# Side-chain chemistry of a minibinder against a SET domain methyltransferase

The site on this SET domain-containing protein-lysine N-methyltransferase from Saprospirales posed a mixed chemical problem. Its strands and loops set nonpolar side chains beside several carboxylates and a lysine, so a binder had to cover greasy surface without stranding charges away from water. All structures and binding effects described here came from computation, not measurement.

Target sequence: MSLQQAPIFVAYSEVHGKGVFAGRDIEVGEVIEVCPIILFPKDQLADVRKTVLDDYYFDWGEHGEWFAFCMGYGSFYNHSYEPNAEYGMDFDAQTIDFYCIKPIAAGDEILINYNGEADNKEIVWFMK

Starting minibinder, 63 residues: ESIWDRMTPAQRALFRKVWRKYYPLGDAIKIFLRAVEEYGEIVSVEELERRFLEELRRRGLIQ

Backbone model:
């Protein structure tokens, strides 16, 4: 039995490209993944945006000065406006932490809202 | 319908705060979710947090 993180795996998704899937049932409140990050400053953003990595960075903080690449599987979670997971930033540990908000059955895709909070209905960039 | 679906926005905000601070401590998140289920429709969010913290202290999970 897992003591910390749930087993998860990457597979092709019906939603978009690759996705992250539950390797067992995951309960509300459970840690899904604690992801270390690689930070980069605003002045490197233009270079990042010239690459495939443009689709995978997160804003780091609220001021537009820092961005992060999420390690582990953190950049493979797909978007839903009815997600079963959320993520949050731990600025002290420099991690992005994914946790369950609705029960996820083994084999089901783990979905987040790319706007951050599960109930945020703002239009995400690839839906325009 | 999951417990998260039944939470108010204020309770979801409290859940996020609680998760951030206490998720490494034993059964803390399960204790919080039980408190929401038992008291969430009866008490304010402030009282919910107070009762949650009292329960953590009673169990020796915090000082």
């Amino acid at each position: 039995m897992s003591l910390q993180q749930a087993p998860i795996f990457v597979a092709y998704s019906e939603v978009h490209g690759k996705g992250v899937f539950a390797g067992r049932d995951i309960e509300v409140g459970e840690v899904i993944e604690v992801c270390p990050i690689i930070l980069f400053p605003k002045d490197q953003l233009a270079d990042v945006r010239k690459t495939v990595l443009d689709d995978y960075y997160f804003d780091w903080g609220e001021h537009g000065e820092w961005f992060a690449f999420c390690m582990g599987y953190g950049s493979f979670y797909n978007h839903s406006y009815e997600p079963n997971a959320e993520y949050g930033m731990d600025f002290d540990a420099q991690t992005i932490d994914f946790y369950c908000i609705k029960p996820i059955a083994a084999g089901d895709e783990i979905l987040i809202n790319y706007n951050g909070e599960a109930d945020n209905k703002e239009i995400v960039w690839f839906m325009k | 319908e999951s417990i998260w679906d039944r939470m108010t926005p204020a309770q979801r905000a409290l859940f996020r705060k609680v998760w951030r601070k206490y998720y490494p401590l034993g059964d803390a998140i399960k204790i919080f979710l039980r408190a929401v289920e038992e008291y969430g429709e009866i008490v304010s969010v402030e009282e919910l947090e107070r009762r949650f913290l009292e329960e953590l202290r009673r169990r020796g999970l915090i000082q």

From the binder's opening loop, Trp4 and Asp5 met the region around target Lys102. Helix 1 presented Phe15 and Trp19 to target Tyr99, and Arg12, Arg16 and Arg20 to acidic residues. Farther along the binder, Tyr23, Ile29 and Leu33 lay against target Val31, Gly29 and Val28, respectively. Each candidate was compared with its parent, the best design at that point.

## W19R

W19R, in helix 1, was predicted to weaken binding greatly. The parent's tryptophan had rested against target Gly29, Val31, Asp97 and Tyr99 and hydrogen-bonded to the Gly29 backbone. With arginine, the binder could not be placed reliably. Arginine can also donate hydrogen bonds, but its flexible, charged chain probably could not replace the broad indole face.

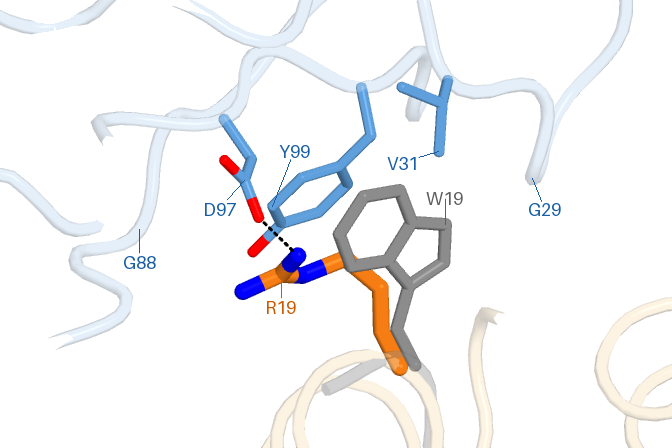
W19R, with the old side chain in gray, the new one in orange, and target Gly29, Val31, Gly88, Asp97 and Tyr99 in blue. In every panel, a dashed line is a polar contact in that particular model; a bond that most other predictions lack is treated as absent in the text.

## F15Y

With F15Y, also in helix 1, predicted binding was much weaker. Phenylalanine had leaned on target Tyr99, and the candidate yielded no dependable bound structure. Tyrosine adds only a hydroxyl, which may have lacked either room or a hydrogen-bonding partner.

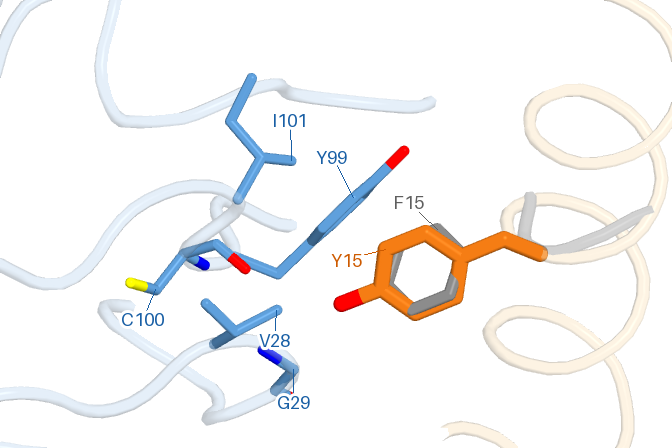
F15Y overlaid on the parent's pose, with target Val28, Gly29, Tyr99, Cys100 and Ile101.

## S2Y

S2Y, in the opening loop, was predicted to strengthen binding and was carried forward. Serine had only grazed target Ile101, Lys102 and Pro103, whereas tyrosine settled against Lys102 and Pro103. An aromatic ring suits proline and the methylenes of lysine, and this packing apparently outweighed any cost of losing the salt bridge from binder Arg16 to target Glu117.

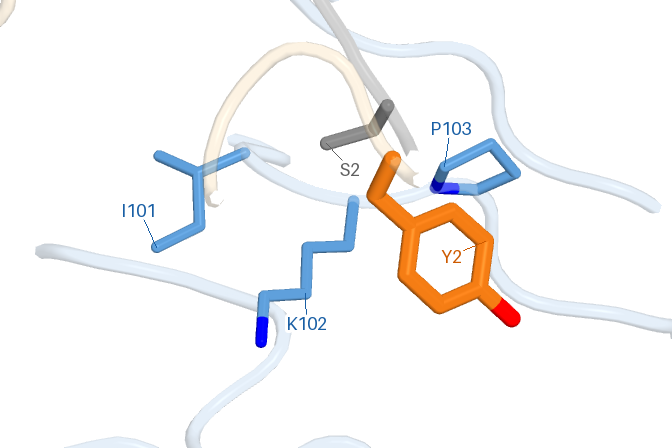
S2Y beside target Ile101, Lys102 and Pro103.

## D5Y

Predicted binding was far weaker after D5Y in the same loop. Aspartate had formed a salt bridge with target Lys102, and no trustworthy complex emerged with tyrosine. Removing the lysine's charge partner was a likely cause, although the ring's bulk could have contributed.

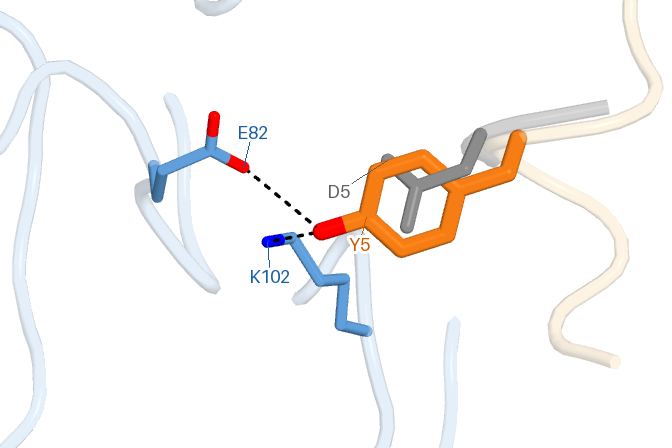
D5Y with target Glu82 and Lys102.

## A13L

A13L, in helix 1, left predicted binding about the same and was not kept. Alanine had made no consistent target contact, and leucine merely brushed target Glu117, a poor partner for a hydrocarbon. Binder Arg16 recovered its bridge to Glu117 without evident net benefit.

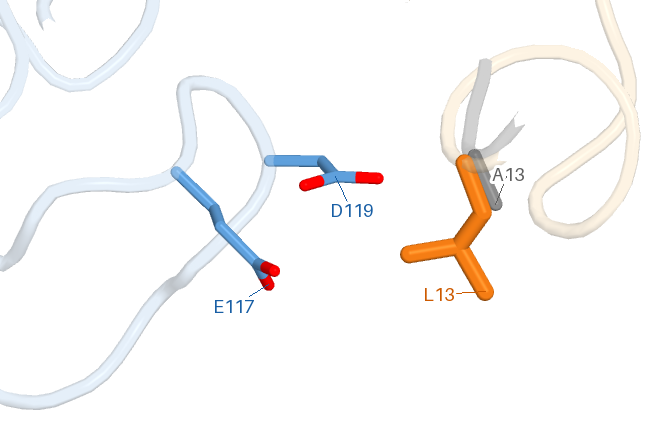
A13L near target Glu117 and Asp119.

## A13D

With A13D, predicted binding was essentially unchanged, so the parent stayed. Aspartate put a negative charge near target Glu117, while binder Arg16 again regained its bridge to that glutamate. The effects may have offset each other, but tolerance of both leucine and aspartate more simply suggested a peripheral, solvent-exposed position.

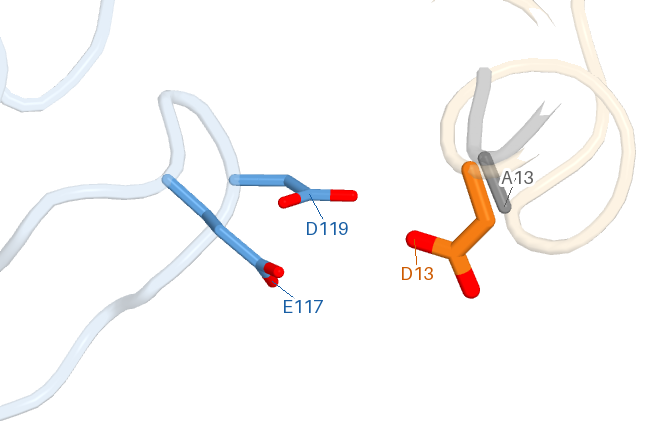
A13D near target Glu117 and Asp119.

## F15M

The F15M mutation was predicted to weaken binding sharply. It removed the ring that had met target Tyr99 and left the binder's placement uncertain. Methionine is nonpolar but flexible and lacks a flat face. Together with F15Y, this suggested a need for phenylalanine's particular shape and nonpolar tip.

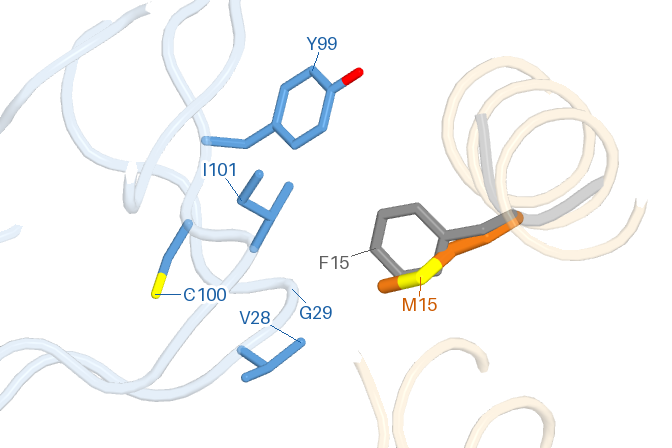
F15M superimposed on the parent's pose, with target Val28, Gly29, Tyr99, Cys100 and Ile101.

## P24R

Predicted binding was stronger with P24R, in the loop after helix 1, and this candidate became the parent. Proline had made marginal contact with target Met1, while arginine lay against target Leu3. Its longer reach or a freer loop backbone may have helped. The bridge from binder Arg16 to target Glu117 also returned, but it had done so in both Ala13 candidates without a gain.

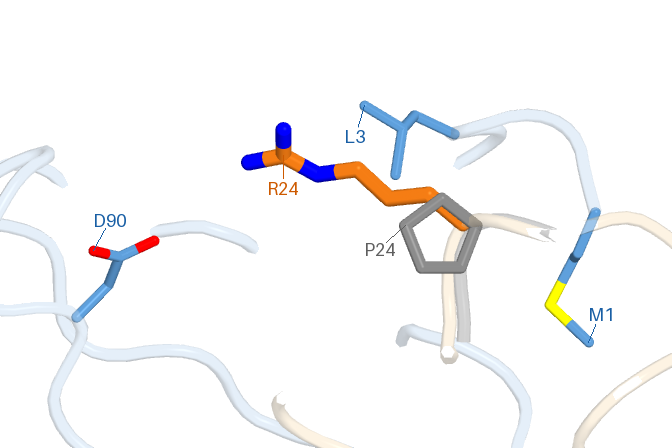
P24R with target Met1, Leu3 and Asp90.

## R16N

R16N, in helix 1, made predicted binding much weaker. Arginine had formed salt bridges with target Glu86 and Glu117, whereas asparagine hydrogen-bonded to Glu86 and Tyr99. Binder Trp4 also lost contact with Glu86, and binder Arg20 lost its bridge to target Asp90 and its hydrogen bond to the Gly88 backbone. A short, neutral amide seemed unable to balance this acidic patch or keep the neighboring contacts in place.

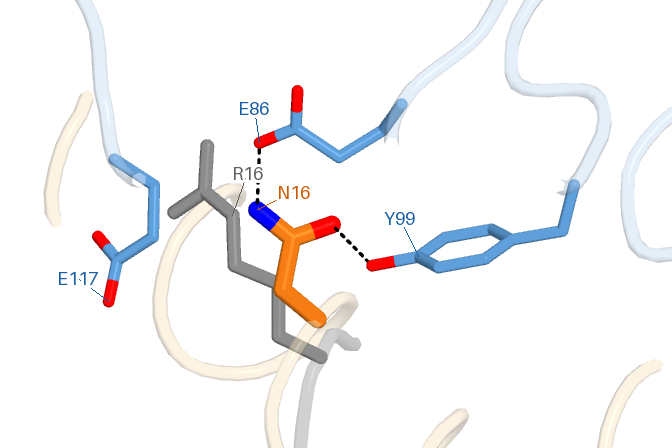
R16N among target Glu86, Tyr99 and Glu117.

## Y23W

Y23W, in the loop following helix 1, was predicted to strengthen binding and joined the retained mutations. Tyrosine had covered target Val31, and tryptophan extended that contact to Val34. The larger ring system plausibly buried more of the valines' nonpolar surface. Binder Ile29 also regained the contact with target Gly29 seen in the starting design.

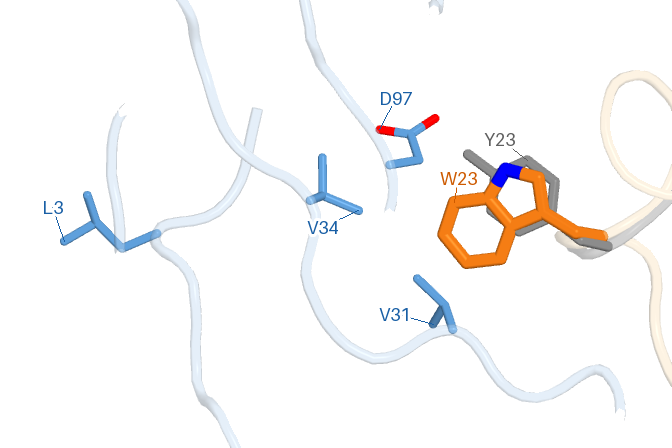
Y23W with target Leu3, Val31, Val34 and Asp97.

## W19L

For W19L, predicted binding was far weaker. The indole had spanned target Gly29, Val31, Asp97 and Tyr99, and with leucine no credible binding arrangement was found. Hydrophobicity alone appeared insufficient, since leucine is smaller and its side chain cannot donate a hydrogen bond to the Gly29 backbone.

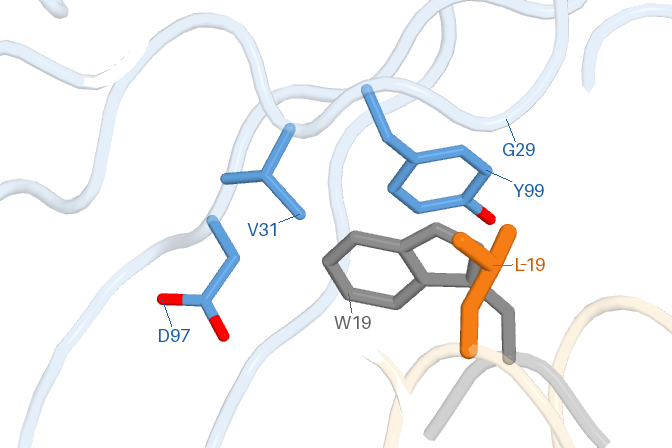
W19L with target Gly29, Val31, Asp97 and Tyr99.

## L33Y

L33Y, in helix 2, was predicted to weaken binding substantially. Tyrosine kept leucine's contact with target Val28 and added a hydrogen bond to the backbone of target Ile101. Binder Phe15 and Lys30 gained packing against target Ile101 and Glu27, respectively, while binder Trp23 lost target Val34. The longer side chain may have shifted the binder, but these contacts did not explain so large a decline.

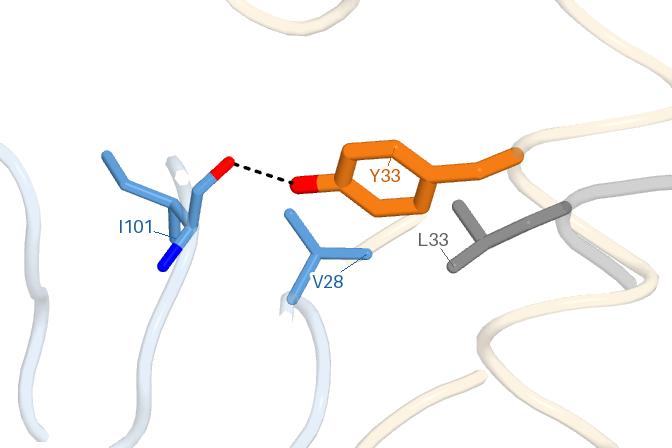
L33Y beside target Val28 and Ile101.

## D5W

D5W gave much weaker predicted binding. Tryptophan traded the salt bridge with target Lys102 for packing against target Pro83, Ile101, Ala118 and Asp119, and binder Trp4 lost its own contact with Lys102. As with D5Y, added aromatic surface apparently could not make up for the charge pair.

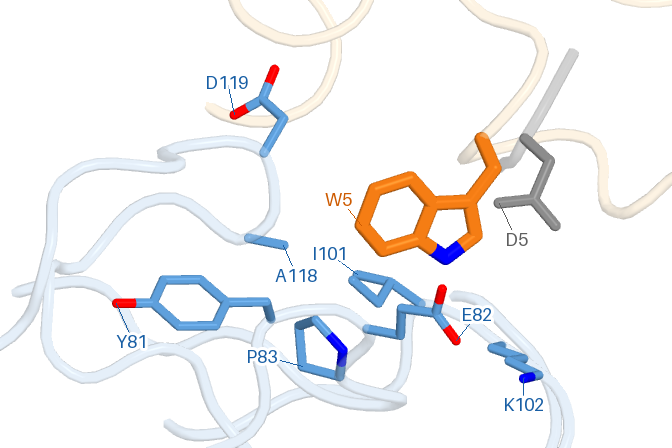
D5W with target residues including Pro83, Ile101, Lys102, Ala118 and Asp119.

## W19R on the S2Y/Y23W/P24R parent

On this parent, W19R was again predicted to weaken binding severely. Without the indole's packing and its hydrogen bond to target Gly29, the binder's position was once more unresolved. The gains made elsewhere had evidently not made Trp19 dispensable.

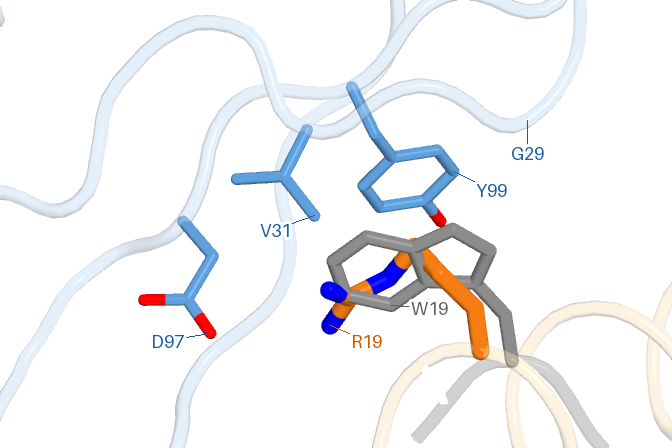
W19R with target Gly29, Val31, Asp97 and Tyr99.

## W4V

Predicted binding was weaker with W4V in the opening loop. Valine held on to target Ile101 and Lys102 but no longer reached Glu86 or Ala118. Binder Arg12 switched its salt bridge from target Asp119 to Glu86, binder Phe15 came off target Tyr99, and binder Arg16 lost its bridge to target Glu117. The large ring probably helped seat helix 1 as well as covering surface itself.

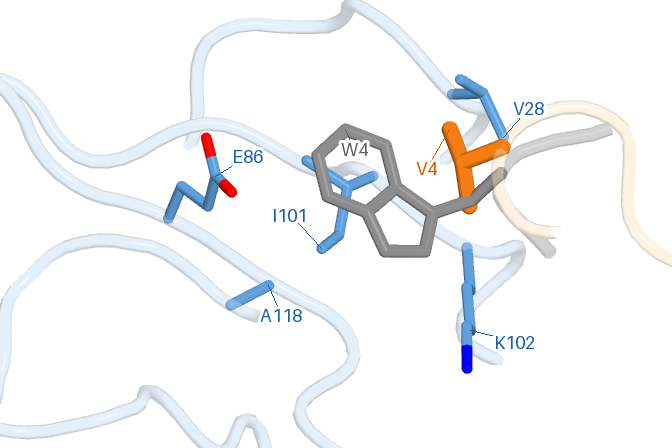
W4V with target Val28, Glu86, Ile101, Lys102 and Ala118.

## W19Y

The W19Y candidate had far weaker predicted binding. Of tryptophan's target partners, tyrosine kept only Tyr99, and the hydrogen bond to Gly29 disappeared. Binder Arg20 also lost its bond to the target Gly88 backbone and its bridge to Asp97. Taken with arginine and leucine, this suggested that the position depended on the indole's size and the placement of its NH.

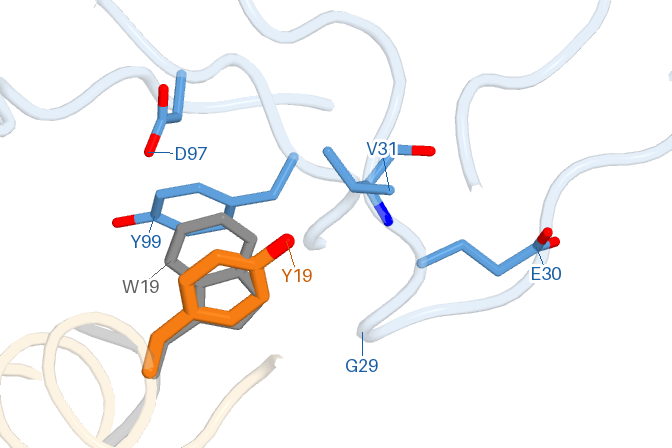
W19Y with target Gly29, Glu30, Val31, Asp97 and Tyr99.

## R12V

R12V, in helix 1, was predicted to weaken binding greatly. Arginine had lain against target Asp119 and formed a salt bridge with it, while valine made no lasting target contact. Valine lacks the reach and charge for that pairing, and its lower helix propensity may have added to the cost.

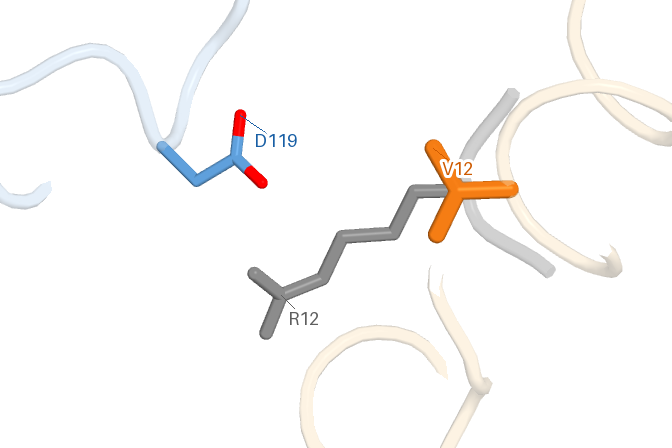
R12V with target Asp119.

## S2Y/Y23W/P24R

The best design overall carried S2Y/Y23W/P24R, and its predicted binding was far stronger than that of the starting minibinder.

Final sequence: EYIWDRMTPAQRALFRKVWRKYWRLGDAIKIFLRAVEEYGEIVSVEELERRFLEELRRRGLIQ

Its interface was modelled with confidence and preserved the starting contacts. In addition, binder Arg16 bridged to target Asp119, binder Arg20 hydrogen-bonded to the target Met89 backbone, and binder Lys30 paired with target Glu27. The contact between binder Arg24 and target Leu3 was not evident in this complex, leaving the basis of that mutation's benefit uncertain.

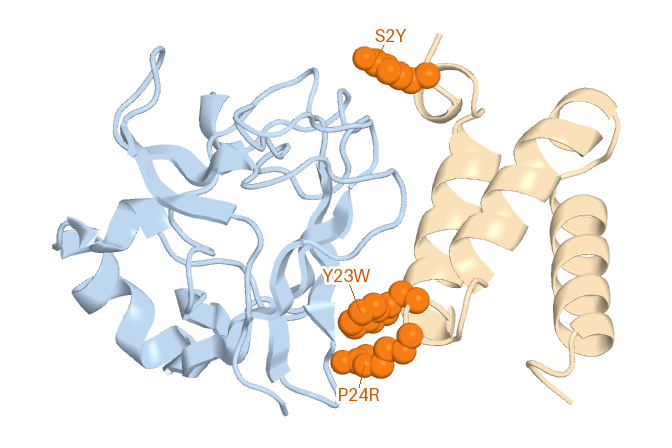
The final complex, with the target in pale blue, the binder in pale orange and the S2Y/Y23W/P24R side chains as orange spheres.

## What the target wanted from a binder

The predictions favored a closely fitted aromatic center on the binder: phenylalanine at 15 against target Tyr99, and tryptophan at 19 covering target Val31 and Tyr99 while hydrogen-bonding to the Gly29 backbone. Every replacement tried at either position, even tyrosine, made predicted binding much weaker.

Around that center, they favored complementary charges. Binder positions 12 and 16 called for long, positive arginines facing target Glu86, Glu117 and Asp119, and position 5 for aspartate opposite target Lys102. Binder Arg20 fitted the same pattern at target Asp90 and Asp97, although it was never mutated.

In the binder's loops, the predictions preferred large rings where nonpolar surface lay within reach: Tyr2 on target Lys102 and Pro103, Trp4 across target Ile101 and Ala118, and Trp23 on target Val31 and Val34. Arginine was preferred to proline at binder position 24, while position 13 in helix 1 was indifferent to the changes tried.

They argued against shrinking binder Trp4, enlarging binder Leu33 to tyrosine, or trading the charged side chains at 5, 12 and 16 for neutral ones. New contacts alone did not ensure stronger predicted binding, and all three retained mutations arose at loop positions that had been only lightly engaged with the target.